Biochemist: This site on a bacterial acylphosphatase mixes exposed aromatic rings and prolines with charges of both signs. How does an antibody Fv cover the greasy parts without stranding those charges?

The target sequence is MTVERRRIIVSGRVQGVGFRWFVRDVADELGLAGWVRNLPDGRTVEVLAEGPAAQLERLMEAVRRGPPGSYVAGCTETADPGSEPLSGFEITR

The starting Fv is VH: QVQLQQSGPELVRPGVSVKISCKGSGYTFTDHEIHWVKQSHAKSLEWIGVFDPDDGSANYNQKFKGRATMTVDKSSSTAYMELARLTSEDSAIYYCARTRYSLSTLAYLDYWGQGTSVTVSS VL: DIVLTQSPASLAVSLGQRATISCRASESLNYDDYKILNWFQQKPGQPPKLLISAASKLESGVPARFIGSGSGTDFSLNIHPVEEDDTAMYFCQQSLNLPYTFGGGTKLEIK

Computed backbone of the complex, before any changes:
Amino acid sequence: MTVERRRIIVSGRVQGVGFRWFVRDVADELGLAGWVRNLPDGRTVEVLAEGPAAQLERLMEAVRRGPPGSYVAGCTETADPGSEPLSGFEITR
Amino acid sequence: QVQLQQSGPELVRPGVSVKISCKGSGYTFTDHEIHWVKQSHAKSLEWIGVFDPDDGSANYNQKFKGRATMTVDKSSSTAYMELARLTSEDSAIYYCARTRYSLSTLAYLDYWGQGTSVTVSS
Amino acid sequence: DIVLTQSPASLAVSLGQRATISCRASESLNYDDYKILNWFQQKPGQPPKLLISAASKLESGVPARFIGSGSGTDFSLNIHPVEEDDTAMYFCQQSLNLPYTFGGGTKLEIK
Repeated sequence: MTVERRRIIVSGRVQGVGFRWFVRDVADELGLAGWVRNLPDGRTVEVLAEGPAAQLERLMEAVRRGPPGSYVAGCTETADPGSEPLSGFEITR
Repeated sequence: QVQLQQSGPELVRPGVSVKISCKGSGYTFTDHEIHWVKQSHAKSLEWIGVFDPDDGSANYNQKFKGRATMTVDKSSSTAYMELARLTSEDSAIYYCARTRYSLSTLAYLDYWGQGTSVTVSS
Repeated sequence: DIVLTQSPASLAVSLGQRATISCRASESLNYDDYKILNWFQQKPGQPPKLLISAASKLESGVPARFIGSGSGTDFSLNIHPVEEDDTAMYFCQQSLNLPYTFGGGTKLEIK
């Protein structure tokens, strides 16, 4: 089982609509580690997620759709080889 | 264990405001949105809105926008809903409720306060 | 707004029999493979309690005799066998779109 780490940038109407809580709860359900935060521009959410590739893909599908009341205009991902240990899934600032 | 404890019953005259409190315990208060729901005497339930206690954002049902104001006090883990310019149609039980999200359900209200009865009478 | 219509408005059922409550939505509640409809139970003097999410997913501590089903615009809650403790109001609720909306409720009585 290969553990991967991905950085995800989500843009649109994604702040103030429960997006961070949606990502956290979905990531916890999928057993992923990492964090999510609002960026200062008011229209971008950043996610760092680590876990099996299959579960990361399920998170990506959920993120592209978003919770009720959101609108995802763009979603990009990159591999992130960061070495900092991650446990659980957190909301950060 | 998660609890949402609401303030006691209110008896008020038409035209004034009421402010209802909802204190959360047994979880990290700022990690969950709080919803407010009205239940009229006909038992019908109406969603008032949702408030994010972390960033202060709110979404209101248009029926209540301009009359309802949701706020929080993070230091006391307490949410508030103030309803202005009350009429007899506002006589109801008002609930706060906590949000969870999931892959299969999107959003759901997992814990509710006990309700606050508001009676508007002349 | 998505309108949820419950039927019947009230239902009297003998102990041990089946109760069936329906909820019809004014538009589909499907979201990909998911069905964004919840069921709540409200006993007299108490707040609503979540029974079923995602149309059919039983919440922790809820007896297996509560069975949710349906998709699209048509959903049902079946209770079998009905027990005395089931006397309550039952509400369906959608969380697909804002504002969240509830059905008008169904009163279940045990005769």

Structural biologist: We can examine that candidate by candidate, numbering each chain sequentially. The structures are modelled, and every effect on binding is a computed judgment of the interface, not a measurement.

Biochemist: With the starting design as the baseline, what about heavy-chain D54→S and L103→Y?

Structural biologist: D54, in CDR-H2, forms salt bridges with target R20 and R93, while L103, in CDR-H3, rests on target V26 and E29. The pair is computed to be strongly unfavorable. Serine keeps a hydrogen bond to R20, and tyrosine reaches target A62. Lost charge, added bulk or both may be responsible.

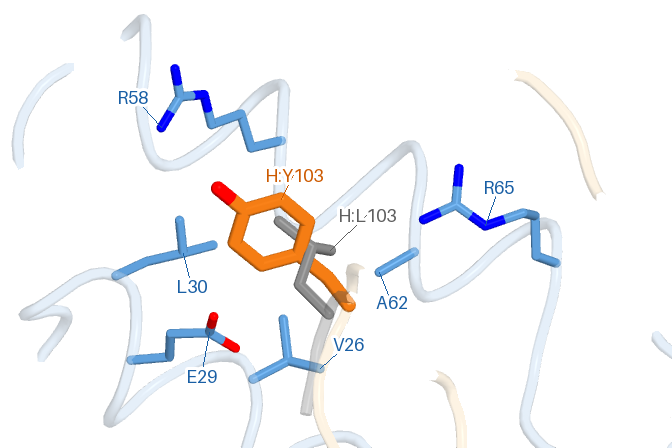
Heavy-chain L103→Y near target V26, E29 and A62, with the old side chain gray, the new orange and the target blue. Each close-up shows one of several predicted models, with close polar atoms joined by dashes; the description keeps to bonds found in a majority of the models.

Biochemist: And heavy-chain Y101→F with light-chain Y31→K, S95→R and L98→I?

Structural biologist: Y101 lies against target W21, F22, D25 and P67. Light-chain Y31 meets target R65, S95 grazes P68, and L98 touches G69. These substitutions are predicted to destabilize the complex greatly. Phenylalanine preserves the packing, but isoleucine loses contact, and lysine beside R65 may add repulsion.

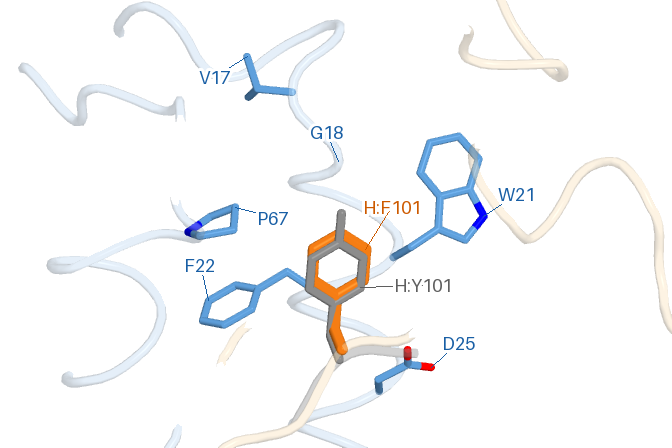
Heavy-chain Y101→F among target W21, F22, D25 and P67.

Biochemist: What of heavy-chain D31→Q and Y101→M?

Structural biologist: D31, in CDR-H1, makes a backbone hydrogen bond with target R24, and Y101 has the contacts just described. The result is computed to be very unfavorable. Glutamine keeps that bond, while methionine misses target P67, perhaps fitting less well than a flat ring.

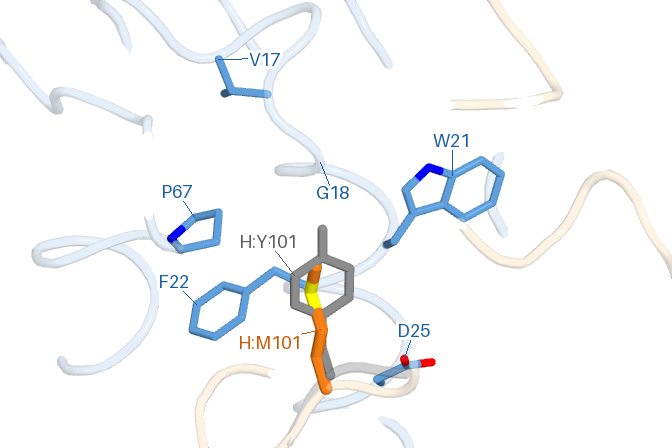
Heavy-chain Y101→M beside target W21, F22 and P67.

Biochemist: Take heavy-chain T28→N, D31→S, H32→K and R100→S.

Structural biologist: T28 has no lasting contact, D31 bonds to target R24, H32 brushes it, and R100 pairs with target D25. This set is predicted to stabilize the complex and becomes the baseline. S31 retains the backbone bond, and K32 takes over the D25 salt bridge despite lying near R24. Relocating that charge may help, though no substitution is isolated.

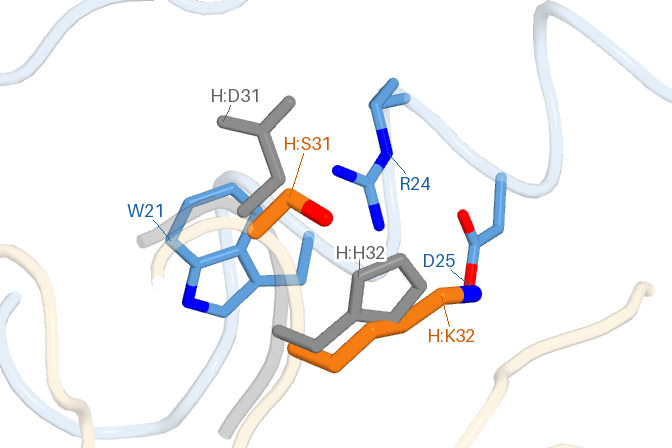
Heavy-chain D31→S and H32→K near target R24 and D25.

Biochemist: How do heavy-chain D54→G and D55→N fare?

Structural biologist: Both aspartates pair with target R20, and D54 also with R93. Replacing them is computed to be highly unfavorable. Glycine makes no lasting contact and asparagine only skims R20, suggesting that this arginine needs more acidic company than remains.

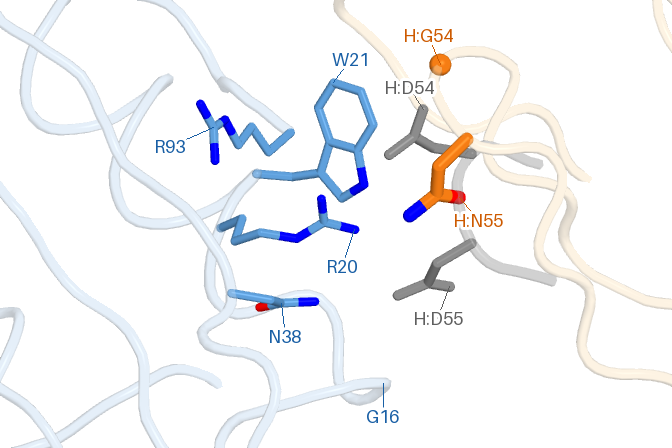
Heavy-chain D54→G and D55→N near target R20, W21 and R93.

Biochemist: Consider heavy-chain S100→G and L103→H.

Structural biologist: S100 grazes target D25, and L103 covers target V26, E29 and L30. The candidate is predicted to destabilize the complex severely, with no reliable placement. Glycine might loosen the loop, and histidine might be too polar for that patch.

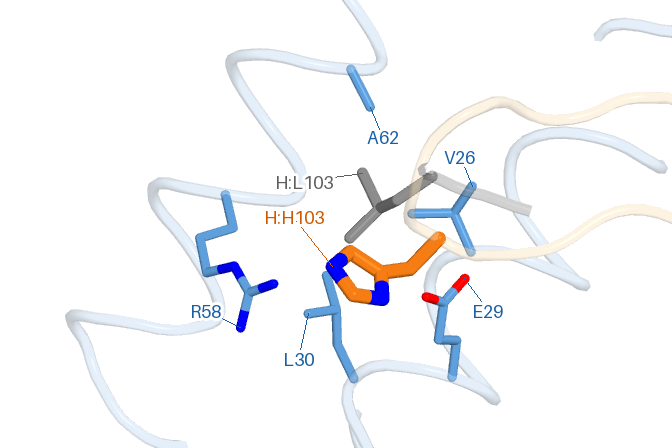
Heavy-chain L103→H, overlaid on the earlier pose, near target V26, E29 and L30.

Biochemist: What about heavy-chain N59→R, Y101→R and L106→M with light-chain L98→F?

Structural biologist: N59 bonds to the backbone of target G16, and Y101 reaches from target W21 to P67. L106 sits on target F22 and P68, and L98 on P68 and G69. Together they are computed to be strongly unfavorable. The G16 bond goes, heavy-chain R101 misses P67, and both new hydrophobic residues disengage, probably leaving the proline loop poorly covered.

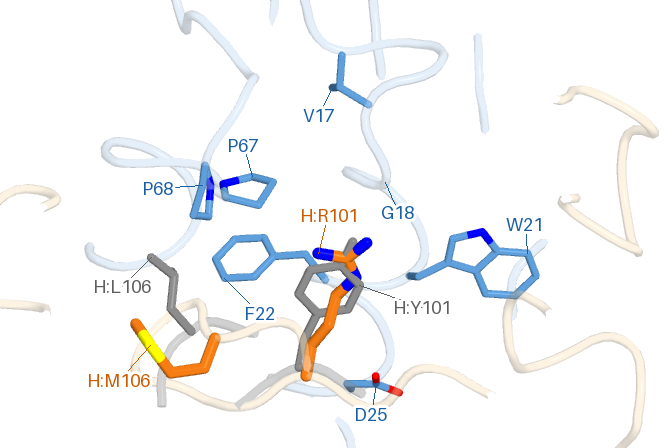
Heavy-chain Y101→R and L106→M near target F22, P67 and P68.

Biochemist: And heavy-chain D52→N, D54→S and Y101→W with light-chain Y31→R?

Structural biologist: D52 pairs with target R20 and hydrogen-bonds to W21. The others engage the target at R20 and R93, around F22, and at R65, respectively. This is predicted to destabilize the complex greatly. No trustworthy pose emerges, so losing two acids is only one possible cause.

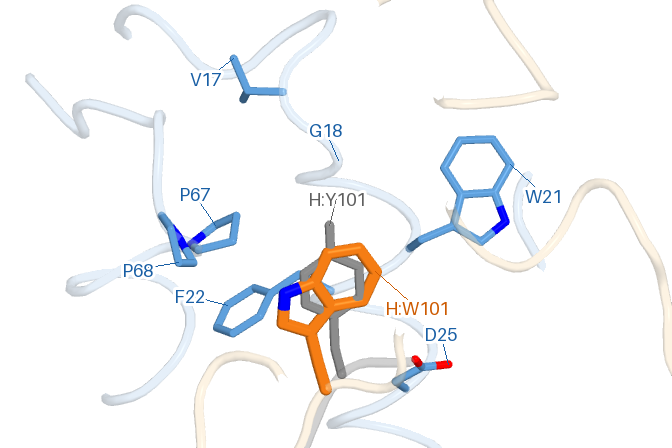
Heavy-chain Y101→W near target W21, F22 and P67.

Biochemist: Suppose we take heavy-chain S31→Y and light-chain L98→V.

Structural biologist: S31 has the backbone bond with target R24, and L98 touches target P68 and G69. The pair is computed to be unfavorable. Valine keeps those contacts, while tyrosine trades the bond for packing on target W21, possibly a poor exchange. Heavy-chain N59 also loses its bond to target G16.

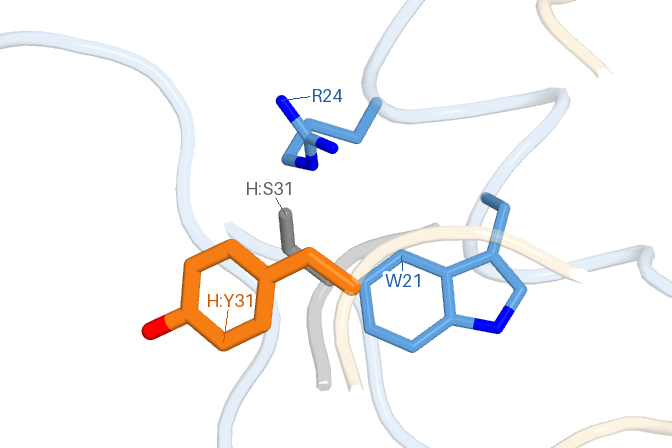
Heavy-chain S31→Y beside target W21 and R24.

Biochemist: What happens with heavy-chain D54→V and light-chain L96→A?

Structural biologist: D54 bridges target R20 and R93, and L96 hardly reaches target P68. They are predicted to destabilize the complex. Valine contacts target W21, I91 and the R93 backbone but forms no salt bridges. Heavy-chain A107 and light-chain L98 also leave P68, so lost charge need not be the explanation.

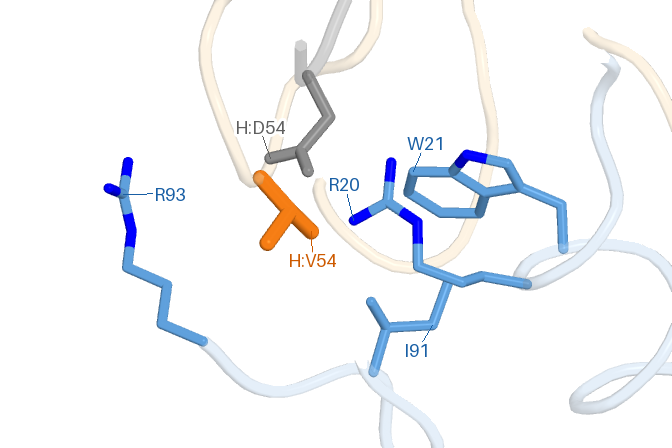
Heavy-chain D54→V among target R20, W21, I91 and R93.

Biochemist: How about heavy-chain S31→D, D52→E, D54→T and L103→K?

Structural biologist: On the target, S31 engages R24, the aspartates R20 and W21, and L103 the patch around V26. The combination is computed to be very unfavorable, with no dependable pose. Glutamate may be too long, or lysine unsuited to a largely nonpolar patch.

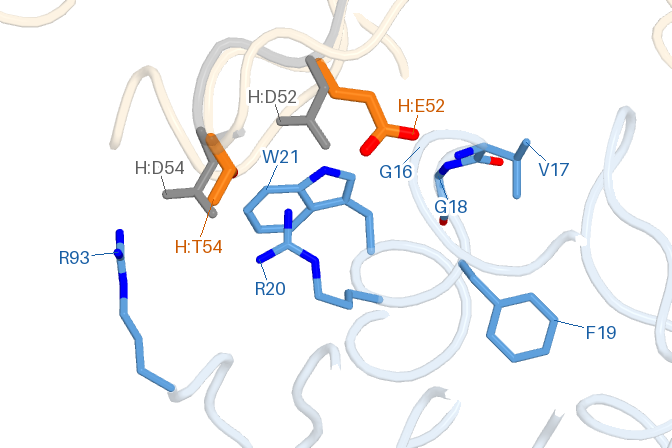
Heavy-chain D52→E and D54→T, overlaid on the earlier pose, near target R20, W21 and R93.

Biochemist: And heavy-chain K32→R, S57→T, S100→E and Y101→N?

Structural biologist: K32, S100 and Y101 surround target D25, while S57 touches target G16. These are predicted to destabilize the complex severely, leaving its arrangement uncertain. Plausibly glutamate repels D25 and asparagine cannot replace the ring's packing.

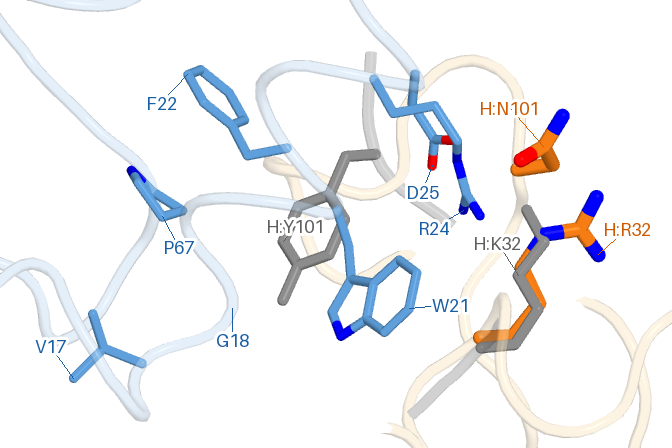
Heavy-chain Y101→N and K32→R, overlaid on the earlier pose, near target F22, R24 and D25.

Biochemist: What of heavy-chain F29→I and light-chain I36→L?

Structural biologist: Neither original residue contacts the target consistently. The pair is computed to be favorable and joins the baseline. L36, in CDR-L1, now rests on target P68, while I29 stays out of contact. Light-chain Y31 gains bonds to the backbone of target R65 and G66, but does so in some unfavorable candidates too, and heavy-chain Y101 leaves target P67. The new leucine contact may help, though F29→I could act indirectly.

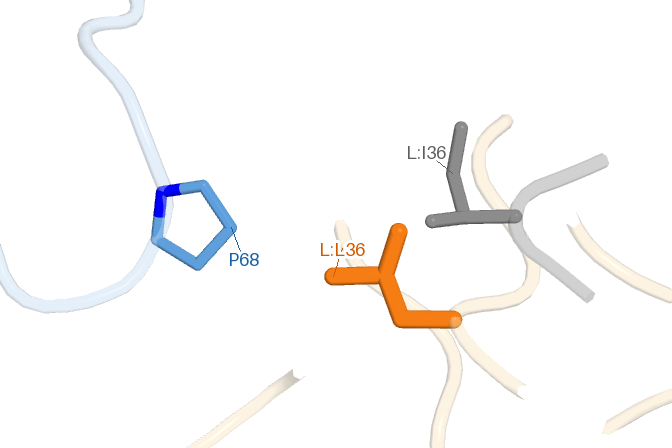
Light-chain I36→L beside target P68.

Biochemist: Consider heavy-chain T30→I and L106→Y.

Structural biologist: T30 skims target W21, and L106 lies on target F22 and P68. The candidate is predicted to destabilize the complex. Isoleucine changes little, while tyrosine adds contact with target P67 and a bond to the G66 backbone. Light-chain Y31 loses its P67 bond, so the two tyrosines may compete.

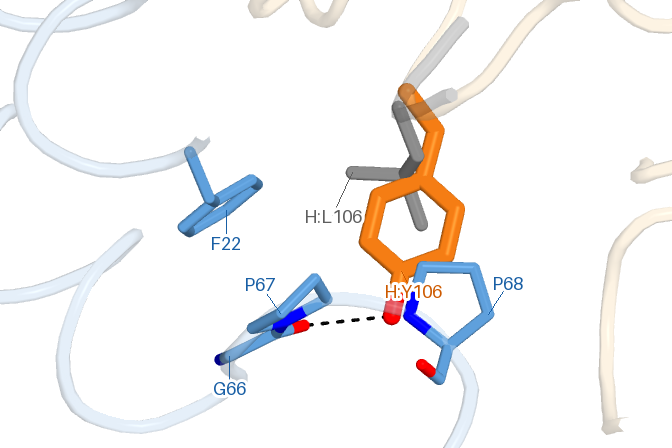
Heavy-chain L106→Y near target F22, G66, P67 and P68.

Biochemist: And heavy-chain L106→R with light-chain D32→N?

Structural biologist: L106 covers target F22 and P68, and D32 pairs with target R65. This is computed to be unfavorable. Arginine bonds to the backbone of target G66 and P67 but abandons F22, and asparagine gives up the salt bridge. The new bonds apparently do not repay the losses.

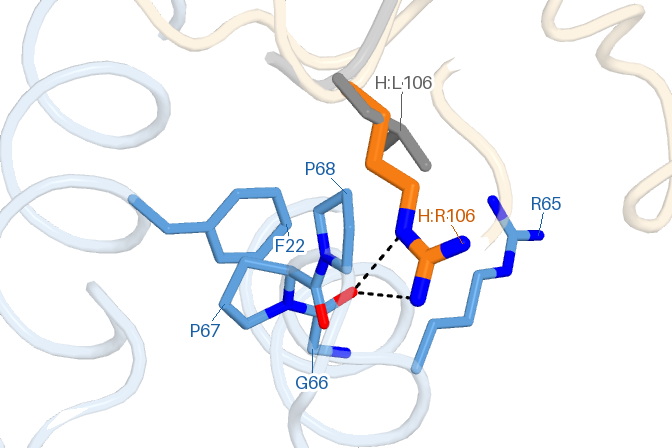
Heavy-chain L106→R near target F22, G66, P67 and P68.

Biochemist: What about heavy-chain D54→A and L103→I?

Structural biologist: D54 pairs with target R20 and R93, and L103 covers target V26, E29 and L30. The outcome is computed to be roughly neutral, so the baseline stands. Isoleucine reproduces leucine's contacts, and alanine keeps only target W21. The D54 salt bridges therefore look dispensable here, unless isoleucine offsets their loss.

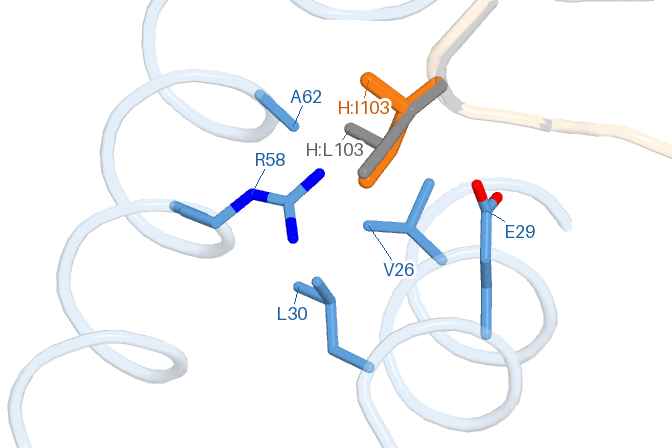
Heavy-chain L103→I against target V26, E29 and L30.

Biochemist: And heavy-chain D52→T with N59→A?

Structural biologist: D52 pairs with target R20 and bonds to W21, while N59 now just brushes target G16. The pair is predicted to destabilize the complex greatly. Threonine still touches W21 but loses both polar interactions, and alanine makes no contact. Since N59 was marginal, D52 is the likelier cause.

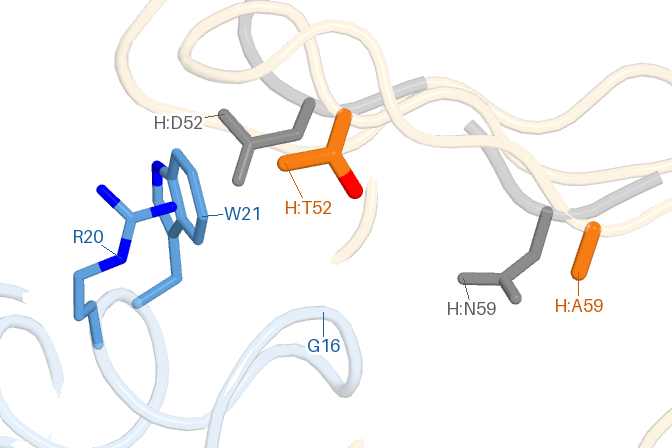
Heavy-chain D52→T and N59→A near target G16, R20 and W21.

Biochemist: Which design comes out best overall?

Structural biologist: The one carrying heavy-chain T28→N, F29→I, D31→S, H32→K and R100→S with light-chain I36→L. Its interface is confidently modelled and predicted to be more favorable than the starting one.

Its sequence is VH: QVQLQQSGPELVRPGVSVKISCKGSGYNITSKEIHWVKQSHAKSLEWIGVFDPDDGSANYNQKFKGRATMTVDKSSSTAYMELARLTSEDSAIYYCARTSYSLSTLAYLDYWGQGTSVTVSS VL: DIVLTQSPASLAVSLGQRATISCRASESLNYDDYKLLNWFQQKPGQPPKLLISAASKLESGVPARFIGSGSGTDFSLNIHPVEEDDTAMYFCQQSLNLPYTFGGGTKLEIK

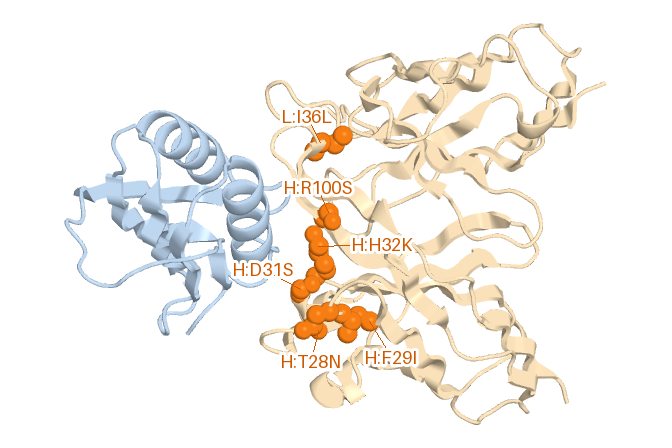
The whole final complex, with the target pale blue, the binder pale orange and side chains that differ from the start as orange spheres.

Biochemist: So what does this target want?

Structural biologist: The predictions favor acids facing target R20, especially heavy-chain D52 supported by D55, with D54 more negotiable. They favor a small heavy-chain residue at 31 and lysine at 32 to meet target D25. Heavy-chain Y101 covers target W21 and F22, leucine or isoleucine at heavy-chain 103 suits target V26 and L30, and leucines at heavy-chain 106 and light-chain 36 suit target P68. Light-chain Y31 and D32 hold the region around target R65.

Since substitutions come in groups, the cautions are inferences: avoid stripping the acidic cluster, replacing heavy-chain Y101, putting bulky or charged groups at heavy-chain 103 or 106, or setting a positive charge against target R65.